# Reading an antibody interface with a Rho-binding antiterminator

The target is the Rho-binding antiterminator from Piscirickettsiaceae: MPIACDLYSQLELAAMRGQTVELYANNDLRYRGPISTLATEKGKEYLVTPEQQKIPLEEIDRIETLN

The starting antibody Fv, with VH and VL each numbered sequentially, is: VH: EVQLQQSGAELVKPGASVKLSCTASGFTFLDTLMHWVKQRPEQGLEWIGRIIVAIGKTRYDPKFQGKATITADTSSNSAYLQVSSLTSEDTAVYYCAREDVYGGGMDYWGQGTSVTVSS VL: DIQMTQTTSSLSASLGDRVTISCRASQDIRNFLNWYQQKPDGTVKLLIYYANNLESGVPSRFSGSGSGTDYSLTISNLEQEDVATYFCQQYRRITLTFGGGTKLEIK

Predicted complex (target, then binder):
């Protein structure tokens, strides 16, 4: 399932604000940390970490900002 | 030096409420999650909930929803736990613990506050 | 919610021994697991985070291992100061849960 547009917009704001986030899929933690950028490659969306890891945004249905 | 100083022991009657405090020093309070953990005598640890200090948002174990209230005051670098409608099941030691927003678990714990509920 | 089980509630060992404390999750927790030590005076300390990372200031005789649903804390070369109760804790889910604890004593 692609990430919802309103959740993606929340991530864009968090990235612009330098916030740390938790990403959940069905209450399962998928990522906790800062955001370097958000990207789309071949129609798929992901979060890029400062360590240049790509975290898929597919299935994400809840986001928490931590700061 | 990182410190979490908790308020003193409480002896309270059933049906009352208690508010416990946890005062932080030696770190940036706004960059933390503050957790509360319950331990009944001779029992294990129960997570009550946490607050995201920077934004004031809370999460609770469902067993404590409506029973416990976690707050924070950034001006005093303090977190609070209120437990309402006290019963003997609430007799426990209550710990606060910090977690850095960047991860790493609950790396510093307060000394614990003993709450005794007796008639 | 994820249930954490430490089936050994207490164990006794000798100074210098190697001991292993087990922790089982009711479902896969993908290494989202921490280990804590609670001393007899009530002092609680983080030992291991993310299943196998040693917290700063913790002696290297402590180590964590495991994956999926099965995790272990190993203490090599047991010392008197290691008398404590050890708890695992998962954070795969938003509701955090602890294992029941394993009390370690020196005989």

All structures and binding outcomes here are computed predictions of interface quality, and none rests on an experiment.

## CDR-L3 and CDR-H2

What does I to R at position 94 of VL, in CDR-L3, do to the starting baseline?

Result: The substitution is predicted to be neutral, so I94 stays. Both side chains lie against target Y24. Arginine adds a hydrogen bond to target N27 but also meets the positively charged target R62, while VH R50 loses its salt bridge to target E22. The gains and costs may cancel.

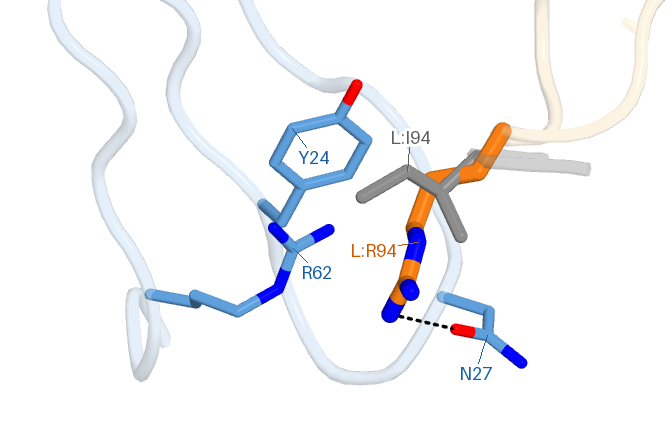
I to R at VL position 94, with the old side chain in gray, the new one in orange and target Y24, N27 and R62 in blue. Dashes in these pictures mark polar contacts in a single prediction; a bond that most other predictions lack is treated as absent in the text.

How does A to Q at position 54 of VH, in CDR-H2, fare?

Result: It is computed to be unfavorable. The small alanine rests against target N67, a loop residue. The variant cannot be placed reliably, so a shortage of room for glutamine is only a guess.

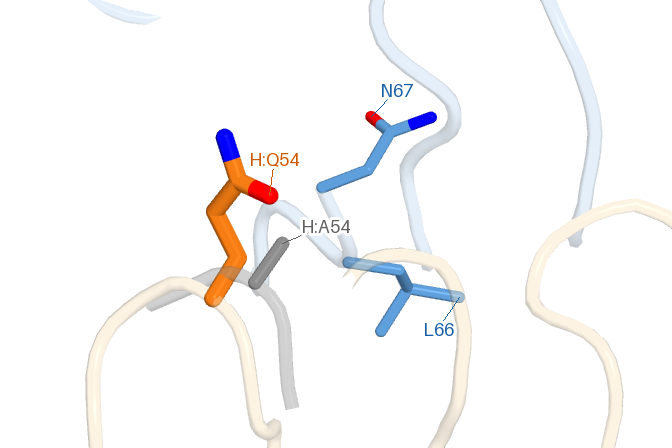
A to Q at VH position 54, beside target L66 and N67.

What follows from Y to F at position 91 of VL, in CDR-L3?

Result: This variant is expected to enhance affinity greatly and becomes the baseline. Both rings contact L29 on a target strand, and VL I94 gains a backbone-to-backbone hydrogen bond with target N27. Phenylalanine lacks only tyrosine's hydroxyl, so a wholly nonpolar ring may suit the leucine better and let the loop settle.

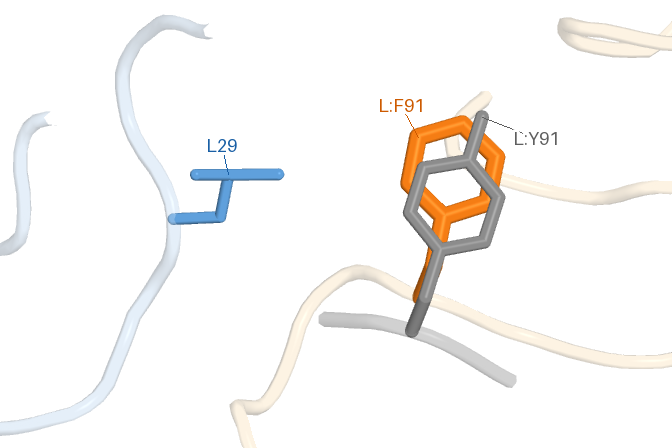
Y to F at VL position 91, beside target L29.

## Around target L66, L29 and E22

With VL F91 in place, what is the effect of V to I at position 101 of VH, in CDR-H3?

Result: Affinity is expected to stay about the same, and valine is kept. Either residue lies against target L66 and N67, so the extra carbon appears to add little. VL I94 picks up a contact with target R62, without evident benefit.

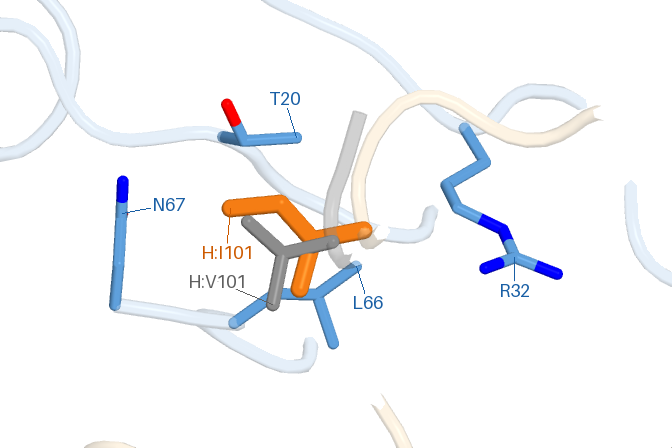
V to I at VH position 101, with target T20, R32, L66 and N67.

What about I to Y at position 52 of VH, in CDR-H2?

Result: The substitution is predicted to be strongly deleterious. Isoleucine makes a hydrophobic contact with target L66. A bulky ring may not fit there, though the variant yields no dependable binding geometry to confirm this.

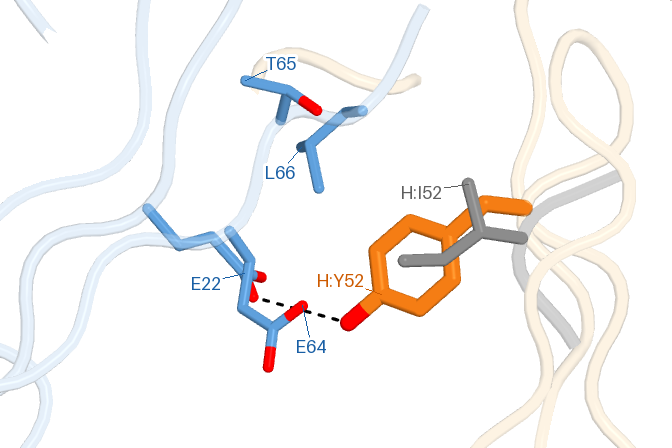
I to Y at VH position 52, with target E22, E64, T65 and L66.

How does F to M at position 91 of VL compare with the baseline?

Result: It is expected to reduce affinity. Where phenylalanine sits firmly against target L29, methionine only grazes target L29 and R32. A flexible chain probably replaces the flat ring poorly even though both are nonpolar, and a new contact between VH L33 and target L66 does not compensate.

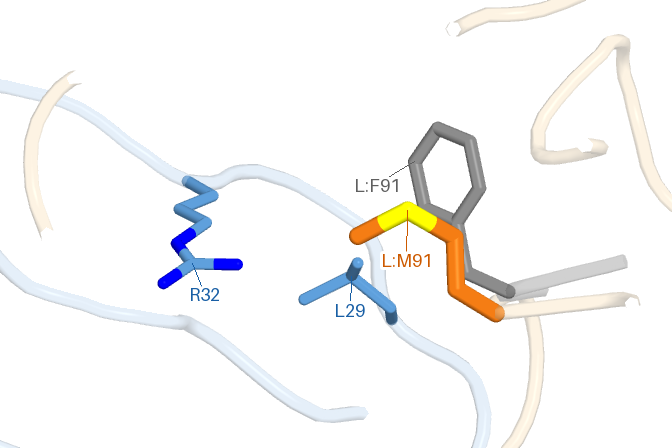
F to M at VL position 91, near target L29 and R32.

What happens with R to Q at position 50 of VH, in CDR-H2?

Result: The change is computed to be neutral, and R50 remains. Arginine forms a salt bridge with target E22 but lies near the like-charged target R32, whereas glutamine makes no lasting contact. Some CDR-H3 contacts with target R32 disappear, but VH R59 takes over the bridge to E22, which may cushion the loss.

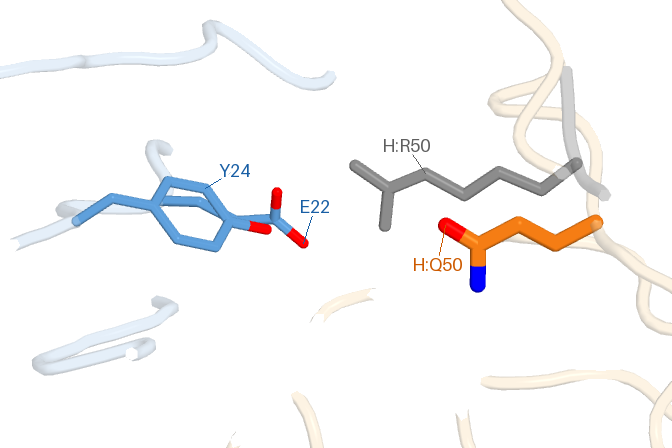
R to Q at VH position 50, with target E22 and Y24.

## The VL loops at target L29

What does F to I at position 32 of VL, in CDR-L1, bring?

Result: This substitution is computed to be unfavorable. Isoleucine still reaches target L29, as the ring does, but VL R92 no longer lies against target D28. The ring may therefore help to position neighboring CDR-L3 as well as covering the leucine.

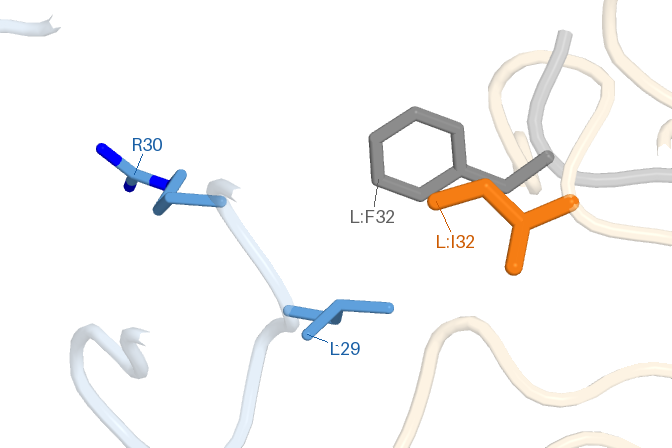
F to I at VL position 32, beside target L29 and R30.

And F to V at the same position, VL 32?

Result: Valine is expected to reduce affinity sharply, so F32 stays. Contact with target L29 becomes marginal, and VL I94 loses its backbone hydrogen bond with target N27. New VH contacts with target L66 and N67 do not offset this. The order F, I, V suggests that this position needs nonpolar bulk and reach.

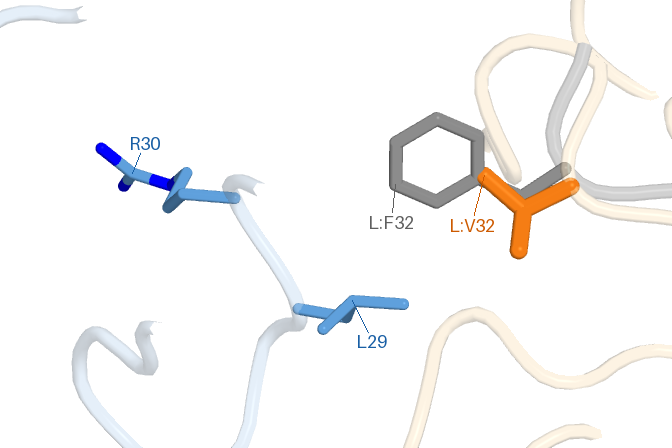
F to V at VL position 32, beside target L29 and R30.

Where does F to N at position 91 of VL leave the design?

Result: It is predicted to be highly deleterious. No trustworthy placement of the variant emerges, so its contacts cannot be read. A short polar amide is presumably a poor substitute for the ring that covers target L29.

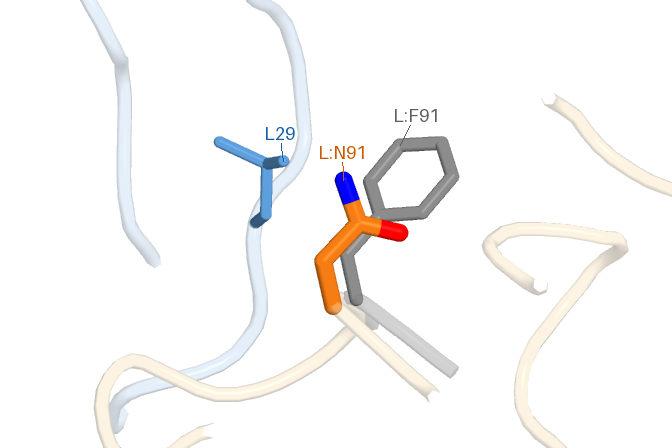
F to N at VL position 91, with target L29.

## CDR-H3 and CDR-L3

What comes of Y to S at position 102 of VH, in CDR-H3?

Result: The variant is predicted to be neutral, and the baseline keeps tyrosine. The ring only brushes target T20 and N67, and serine has no consistent partner. An aromatic residue so loosely engaged apparently has little to lose.

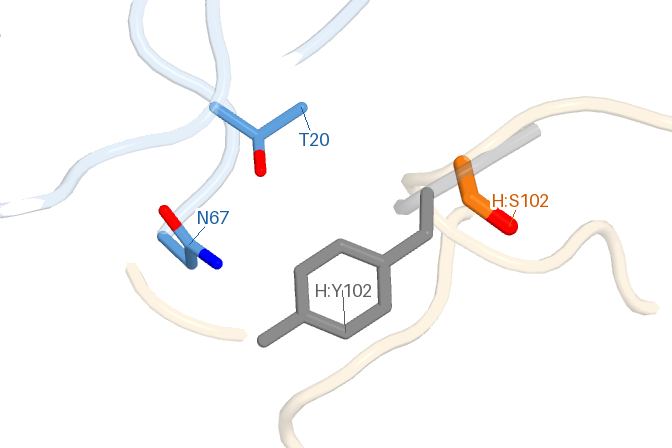
Y to S at VH position 102, near target T20 and N67.

How does V to L at position 101 of VH turn out?

Result: Leucine is computed to be unfavorable. It keeps valine's contacts with target L66 and N67 and adds a backbone hydrogen bond to target R32, while VH Y102 reaches target P34. These contacts do not explain the decline. Since isoleucine is tolerated, the loop may prefer a side chain that branches next to the backbone.

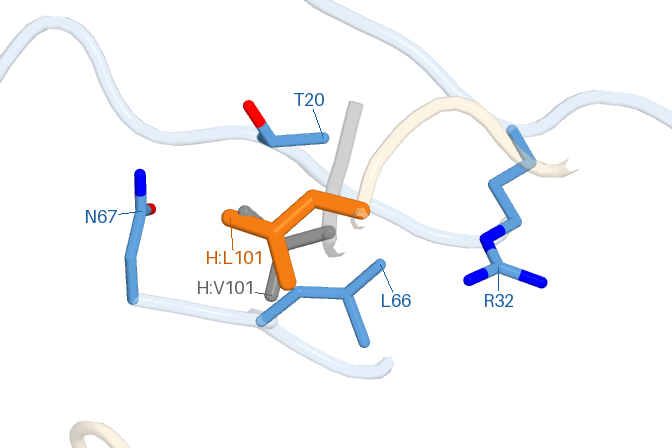
V to L at VH position 101, with target T20, R32, L66 and N67.

What is the effect of E to R at position 99 of VH, in CDR-H3?

Result: The charge reversal is expected to reduce affinity. Glutamate lies along R32 on a target strand and forms a salt bridge with it. The variant docks differently, with arginine hydrogen bonding to the backbone of target A4 and touching target C5. Turning attraction to R32 into repulsion plausibly drives the move.

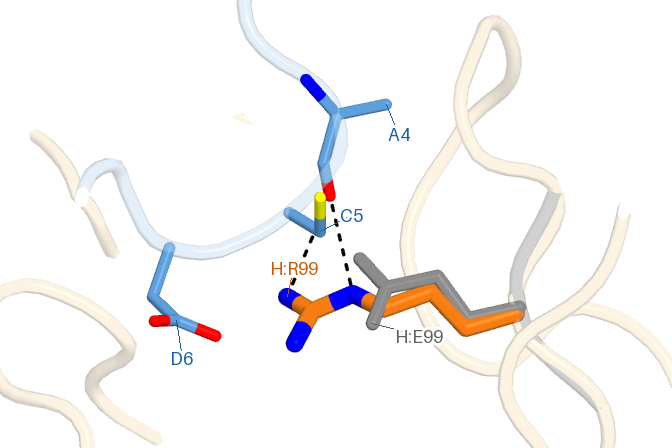
E to R at VH position 99, with the old binder laid onto the new pose near target A4, C5 and D6.

What about F to G at position 91 of VL?

Result: This variant is computed to be very unfavorable. With no side chain, glycine hardly reaches target L29, and a new contact between VH L33 and target R32 does not make up for it. Tyrosine, methionine, asparagine and glycine all trail phenylalanine, suggesting a need for both ring shape and nonpolar character.

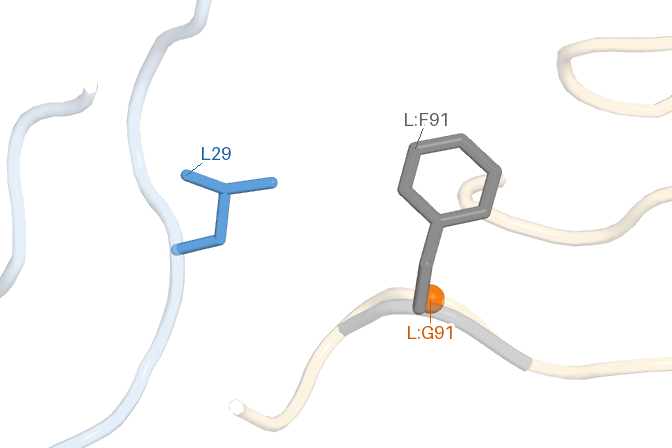
F to G at VL position 91, with target L29.

## CDR-H1 and CDR-H2

How does L to V at position 33 of VH, in CDR-H1, fare?

Result: It is predicted to be beneficial and joins VL F91 in the baseline. Both residues only skim target R32 and L66, so their own contacts do not account for the gain. VH Y102 acquires a hydrogen bond to target N67, hinting at an indirect adjustment, although that bond also appears in unfavorable variants.

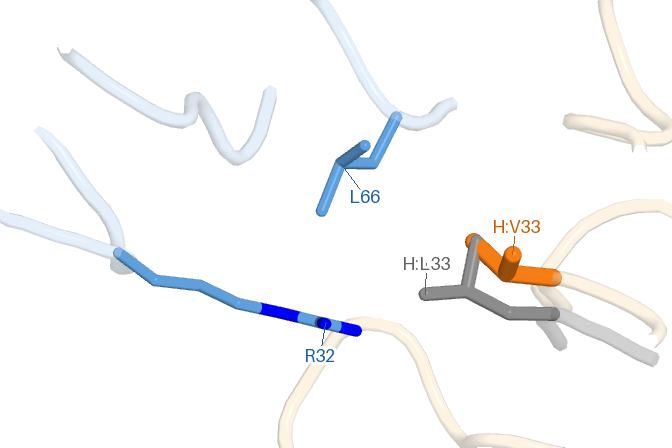
L to V at VH position 33, near target R32 and L66.

What follows from I to N at position 55 of VH, in CDR-H2?

Result: The substitution is expected to enhance affinity and is carried forward. Isoleucine scarcely meets T65 on a target strand, whereas asparagine hydrogen bonds to its backbone. An amide probably suits that polar backbone better than a hydrocarbon does. Among other shifts, VH D31 gains a hydrogen bond to target N67 and VH V33 settles against target L66, though VH E99 comes near the like-charged target E22.

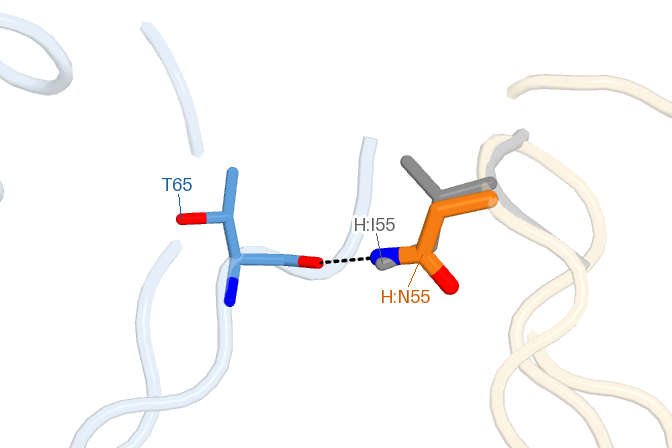
I to N at VH position 55, beside target T65.

## The whole interface

The best design combines VL F91, VH V33 and VH N55, and is computed to be far more favorable than the start: VH: EVQLQQSGAELVKPGASVKLSCTASGFTFLDTVMHWVKQRPEQGLEWIGRIIVANGKTRYDPKFQGKATITADTSSNSAYLQVSSLTSEDTAVYYCAREDVYGGGMDYWGQGTSVTVSS VL: DIQMTQTTSSLSASLGDRVTISCRASQDIRNFLNWYQQKPDGTVKLLIYYANNLESGVPSRFSGSGSGTDYSLTISNLEQEDVATYFCQQFRRITLTFGGGTKLEIK

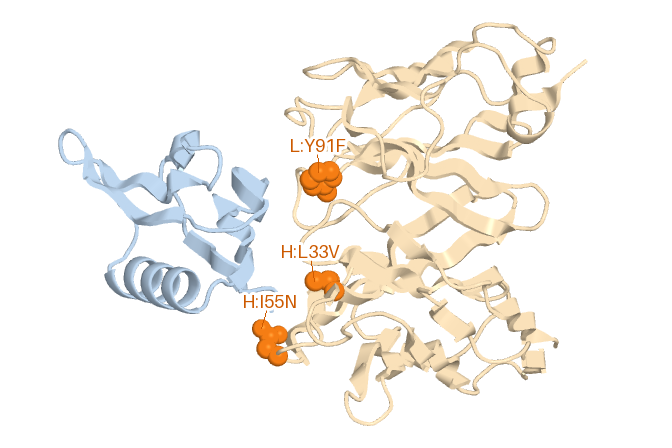
The whole final complex, with the target in pale blue, the binder in pale orange and the side chains that differ from the start as orange spheres.

The predictions favor a binder that covers two target leucines. Target L29 is best served by phenylalanines at VL 32 and 91. Around target L66 and N67, compact nonpolar residues are preferred: VH V33, I52 and A54, with valine or isoleucine at VH 101.

Polar partners complete the modelled interface. VH E99 pairs with target R32, and VH N55 bonds to the backbone of target T65. Basic residues meet the target's acids: VH R50 and R59 at E22, VH K57 at E64, and VL R92 and R93 at D28. VH 50, VH 102 and VL 94 each tolerate the one alternative tried.

The predictions argue against smaller side chains at VL 32 or 91, a hydroxyl on the VL 91 ring, bulkier residues at VH 52 or 54, leucine at VH 101, and a positive charge at VH 99.